# A nanobody against an excisionase family DNA binding protein

The starting design was a 126-residue nanobody that sat with all three CDR loops against its target, an excisionase family DNA binding domain-containing protein from Bacillota.

Target sequence: METKVNDTFKAYSVLEIANMLGIGKTKTREILDSNILPVTKVGRQYFTSPAAIQEFLKKNIGKEIFF

Starting nanobody: EVQLVESGGGLVQAGDSLRLSCTASGRTSSIDASAWFRQAPGKEREFVSVIFKINGNTDYADSVRGRFSISADSAKNTVYLQMNSLKPEDTAVYYCAVQALEWDPSRGRYRLATHWGQGTQVTVSS

Residues are numbered sequentially along each chain, not by an antibody scheme. CDR2 lay on the target's helices, with its Phe52 against target Gln54, Leu57 and Lys58. In CDR3, Leu101 met target Ile23, Ile31 and Phe67, while Tyr110 and Leu112 formed backbone hydrogen bonds with the target's terminal strand.

All structures and outcomes here were predicted by computation, not measured. Each mutant was compared with its parent, the best design up to that point.

## Asp32→Leu

The CDR1 substitution Asp32→Leu was predicted to stabilize the complex. Aspartate had rested against target Leu57; leucine kept that contact and also reached target Leu21. A hydrocarbon side chain probably suited these nonpolar neighbours better than a charge did. This mutant became the parent.

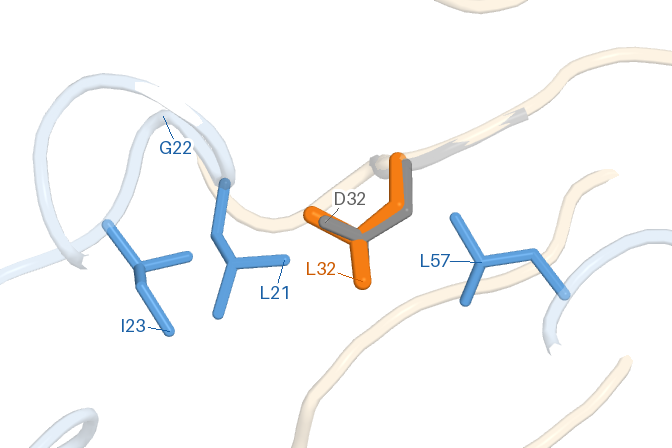
Asp32→Leu near target Leu21 and Leu57, with the old side chain gray, the new one orange and target residues blue. Each close-up shows one of several predicted models, with close polar atoms joined by dashes; the description keeps to bonds found in a majority of the models.

## Ser30→Asn

With Ser30→Asn, predicted binding was essentially unchanged. Neither side chain made a lasting contact with the target from this CDR1 position. A salt bridge appeared elsewhere, between binder Arg65 and target Glu2, without evident benefit, and the parent was kept.

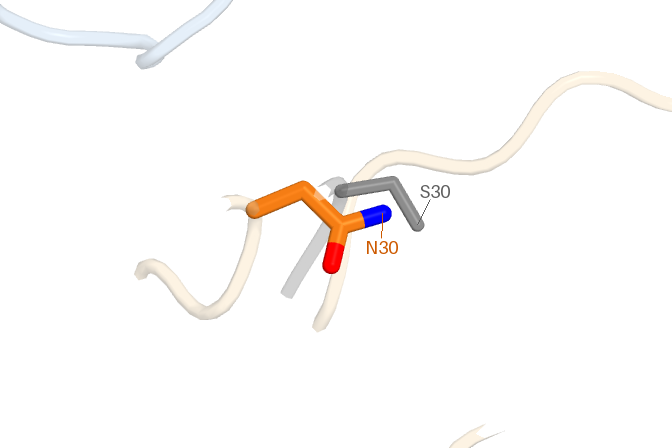
Ser30→Asn, with no target residue near enough to show.

## Ile54→Leu/Arg107→Gly

Ile54→Leu/Arg107→Gly roughly matched the parent in silico and was set aside. In CDR2, leucine stayed against target Met20 but lost target Leu21. In CDR3, glycine gave up arginine's contact with target Phe66, suggesting that this contact mattered little.

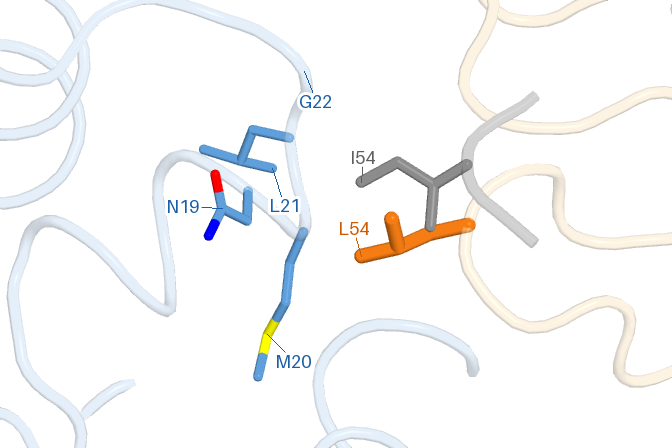
Ile54→Leu beside target Met20 and Leu21.

## Arg111→Lys

Predicted affinity held steady with Arg111→Lys in CDR3. Like arginine, lysine lay against target Glu64 and Phe66 and formed a salt bridge with the glutamate. One long, positive side chain apparently stood in for the other, and the parent remained.

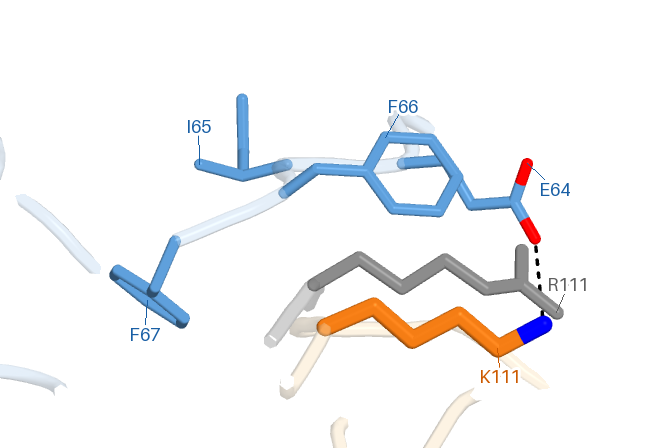
Arg111→Lys beside target Glu64 and Phe66.

## Ser30→Asn/Tyr110→Asn

The mutant Ser30→Asn/Tyr110→Asn was predicted to bind more tightly. Binder Tyr110 had leaned on target Lys27 and Glu30; asparagine hydrogen-bonded to both and preserved the backbone bond to target Phe67. Binder Asn30 now touched target Ile23.

Because Ser30→Asn alone had been neutral in the same parent, the gain probably depended on Asn110, a small amide well suited to two charged partners. Both substitutions were carried forward.

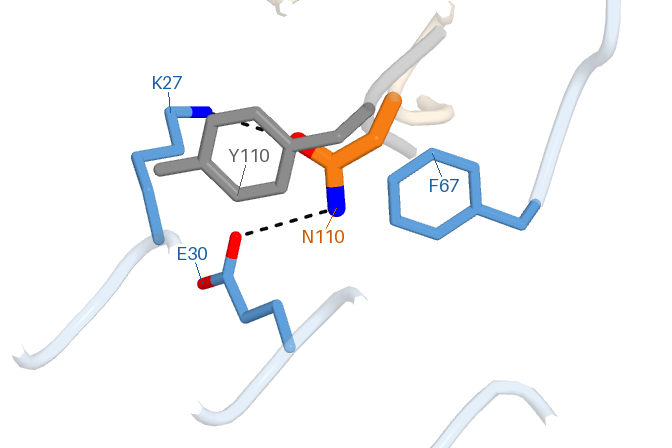
Tyr110→Asn among target Lys27, Glu30 and Phe67.

## Asn55→Asp/Leu112→Gln

Predicted affinity fell sharply with Asn55→Asp/Leu112→Gln. Binder Leu112 had nestled against target Phe56 and Ile65, whereas glutamine retained only the backbone bond to Ile65. In CDR2, position 55 went from no stable contact to grazing target Asn6. Lost hydrophobic packing at 112 seemed the likelier cause, although neither substitution was tested alone.

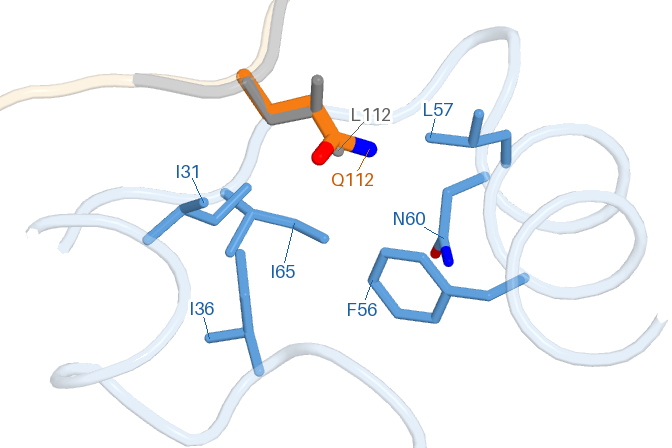
Leu112→Gln near target Phe56, Leu57 and Ile65.

## Leu101→Glu/Asn110→Phe

Together, Leu101→Glu/Asn110→Phe were predicted to destabilize the complex severely. Glutamate lost leucine's contact with target Ile31 and brought a negative charge close to target Glu30. Phenylalanine kept the backbone bond to target Phe67 but could not replace asparagine's hydrogen bonds to target Lys27 and Glu30. Either change could have been costly.

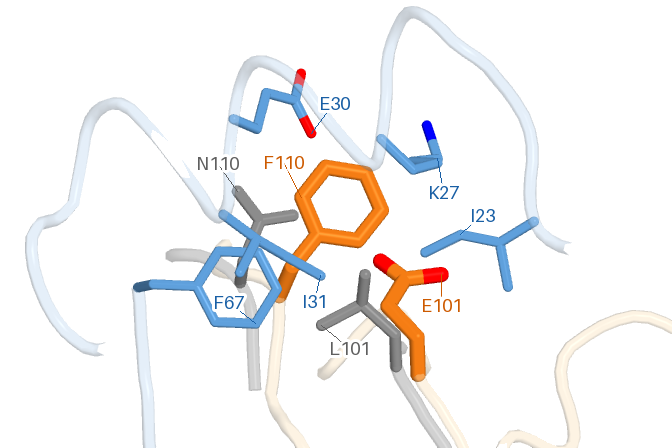
Leu101→Glu/Asn110→Phe among target Lys27, Glu30, Ile31 and Phe67.

## Asn110→Tyr/Arg111→Met

Asn110→Tyr/Arg111→Met underperformed in silico by a wide margin. Tyrosine still hydrogen-bonded to target Glu30, but the backbone bond to target Phe67 gave way to one with target Ser34. Methionine stayed on target Phe66 and lost the salt bridge to target Glu64. The pair may have loosened CDR3's alignment with the target strand.

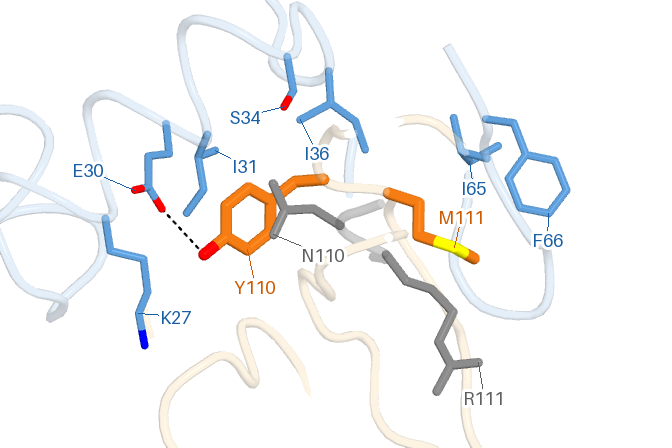
Asn110→Tyr/Arg111→Met near target Glu30, Ser34 and Phe66.

## Ser29→Thr/Leu101→Ser

Predicted binding was reduced by Ser29→Thr/Leu101→Ser. Binder Leu101 had fitted against target Lys27, Ile31 and Phe67, but the small, polar serine only brushed Lys27 and Phe67. In CDR1, threonine lost already faint contacts with target Gly22 and Ile23. Though not isolated, position 101 again appeared to need nonpolar bulk.

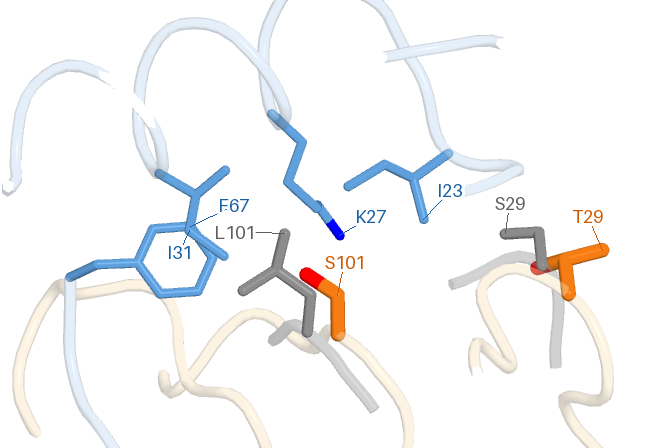
Ser29→Thr/Leu101→Ser with target Ile23, Lys27, Ile31 and Phe67.

## Arg111→Val

Arg111→Val left predicted affinity about level, so the parent stood. Valine touched target Glu64 and Phe66 but formed no salt bridge, which implied that the bridge was dispensable. That also made tyrosine the stronger suspect in Asn110→Tyr/Arg111→Met.

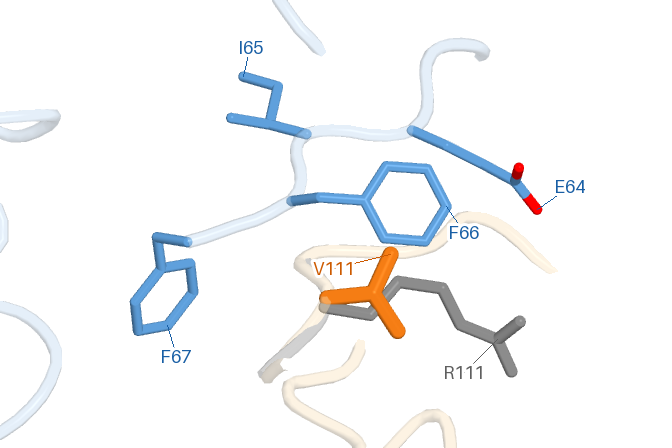
Arg111→Val beside target Glu64 and Phe66.

## Ile54→Phe/Arg107→Val

The Ile54→Phe/Arg107→Val mutant was predicted to bind more weakly. Binder Ile54 had reached target Met20, Leu21, Ile53 and Gln54, while the larger phenylalanine met only Met20. Valine preserved arginine's contact with target Phe66, so a poorly fitting ring was the more plausible explanation.

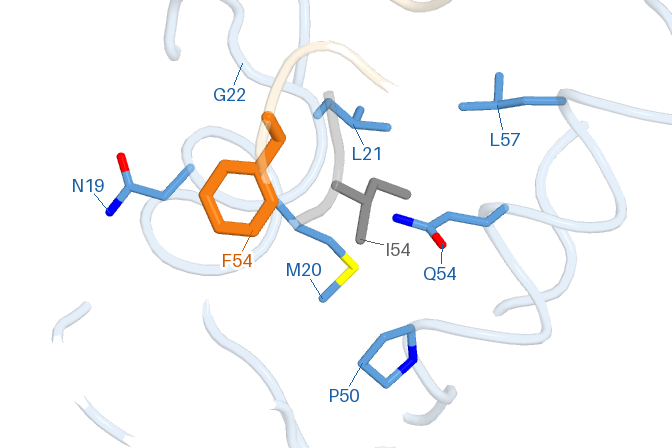
Ile54→Phe near target Met20, Leu21 and Gln54.

## Gln99→Arg/Asn110→Tyr

Predicted affinity fell with the CDR3 pair Gln99→Arg/Asn110→Tyr. Glutamine had hydrogen-bonded to the backbone of target Leu57; arginine bonded instead to the backbone of target Asn60 and Lys63. Tyrosine kept the backbone bond to target Phe67 but traded the hydrogen bonds to target Lys27 and Glu30 for packing. That fitted a preference for asparagine, though arginine's share was unknown.

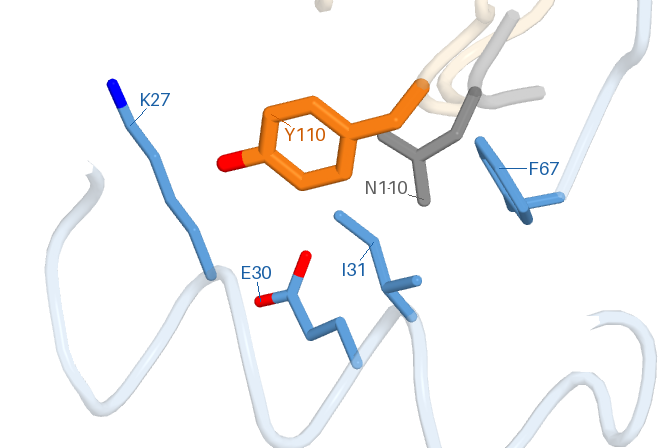
Asn110→Tyr among target Lys27, Glu30, Ile31 and Phe67.

## Asn57→Asp/Asp104→Asn

Asn57→Asp/Asp104→Asn outperformed the parent in silico. In CDR2, aspartate hydrogen-bonded to target Gln54 just as asparagine had, and in CDR3, position 104 lost its contact with target Phe66. These local contacts did not explain the gain.

Small shifts elsewhere may have helped: binder Ile54 gained a backbone hydrogen bond to target Gln54, and binder Gln99 gained one to the backbone of target Asn60. Both substitutions passed into the new parent.

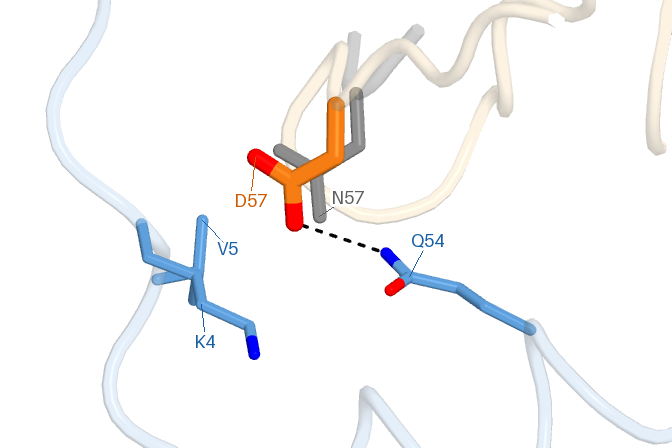
Asn57→Asp near target Lys4, Val5 and Gln54.

## Val50→Leu/Asn110→Phe

With Val50→Leu/Asn110→Phe, predicted binding was greatly reduced. Phenylalanine lay against target Lys27, Glu30 and Ile31, losing both the hydrogen bond to Glu30 and the backbone bond to target Phe67. In CDR2, valine had skimmed target Ile61; leucine met target Lys58, which parted from binder Phe47 and Phe52. Both disturbances may have contributed.

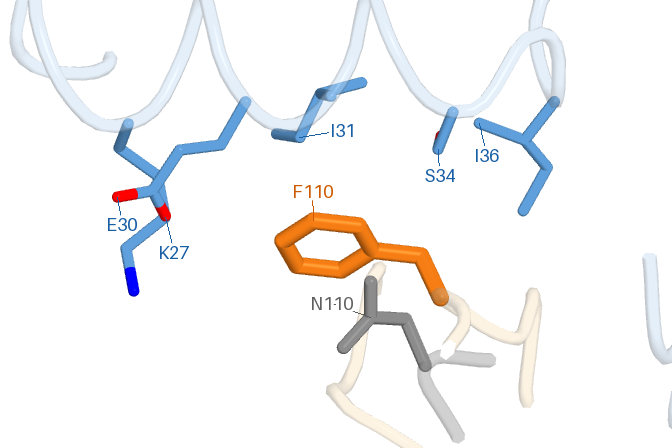
Asn110→Phe near target Lys27, Glu30 and Ile31, with the old binder laid onto the new pose.

## Asn55→Ser/Asn57 position: Asp57→Leu

The CDR2 pair Asn55→Ser/Asp57→Leu was predicted to destabilize the complex. Leucine lost aspartate's hydrogen bond to target Gln54 and scarcely reached that residue, and the backbone bond from binder Ile54 disappeared too. Serine made its own hydrogen bond to target Gln54, apparently without making up the difference.

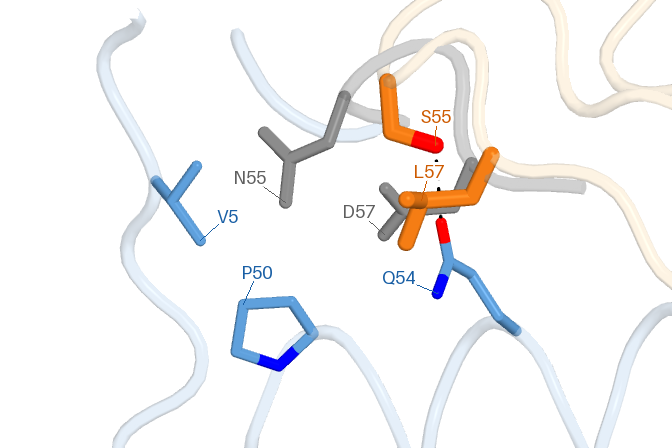
Asn55→Ser/Asp57→Leu near target Val5, Pro50 and Gln54.

## Leu101→Phe/Leu112→Thr

Leu101→Phe/Leu112→Thr was predicted to bind far more weakly. Phenylalanine kept target Ile31 and Phe67 as neighbours and added target Ile23, but binder Trp103 lost its packing against target Lys27 and Phe67. Threonine added a hydrogen bond to the backbone of target Ile65 while surrendering leucine's packing against that residue and target Phe56. A polar residue at 112 again accompanied a large loss, although crowding by the new ring may also have mattered.

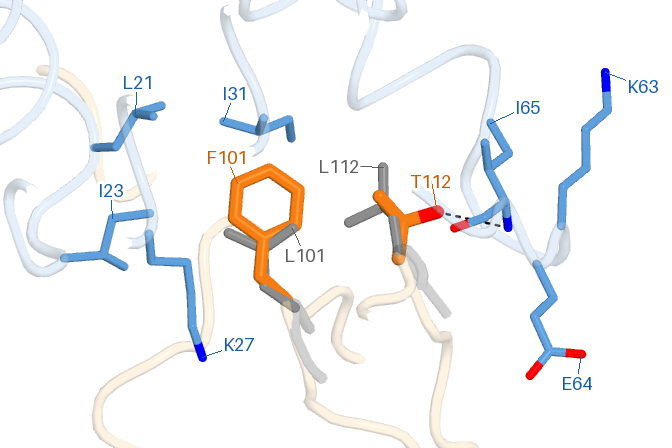
Leu101→Phe/Leu112→Thr with target Ile23, Lys27, Ile31 and Ile65.

## Phe52→Ile

On its own, Phe52→Ile lowered predicted affinity. The aromatic ring had spanned target Gln54, Leu57 and Lys58. Isoleucine no longer reached Gln54, and binder Phe47 lost contact with target Lys58. The broad ring probably covered this helix face better.

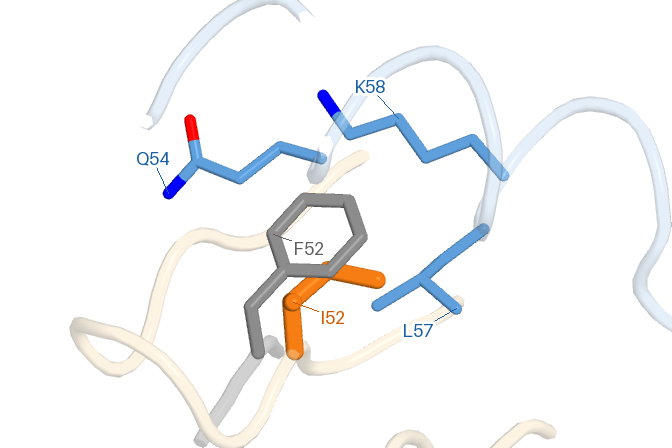
Phe52→Ile against target Gln54, Leu57 and Lys58.

## The final design and what the target wants

The best design was the mutant that added Asn57→Asp/Asp104→Asn to the earlier Asp32→Leu and Ser30→Asn/Tyr110→Asn. It was predicted to bind far more tightly than the starting nanobody, with a confidently modelled interface.

Final nanobody: EVQLVESGGGLVQAGDSLRLSCTASGRTSNILASAWFRQAPGKEREFVSVIFKINGDTDYADSVRGRFSISADSAKNTVYLQMNSLKPEDTAVYYCAVQALEWNPSRGRNRLATHWGQGTQVTVSS

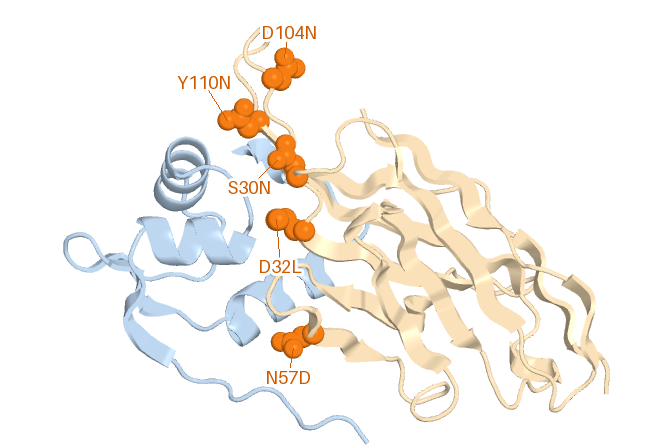
The final complex, with the target pale blue, the binder pale orange and side chains that differ from the start as orange spheres.

The predictions favored leucine at three binder positions: 32 against target Leu21 and Leu57, 101 against target Ile31 and Phe67, and 112 against target Phe56 and Ile65. In CDR2, they favored an aromatic ring at 52, an aliphatic side chain at 54, and a hydrogen-bonding residue at 57 facing target Gln54. In CDR3, they favored backbone pairing of 110 and 112 with the target strand, with a compact asparagine at 110 bonding to target Glu30. Binder position 111 was more tolerant, accepting lysine or valine.

Much of this evidence came from paired substitutions. Within that limit, the predictions argued against a negative charge at binder position 32, polar or charged side chains at 101 and 112, aromatic rings at 54 and 110, and changes that pull CDR3 off the target strand.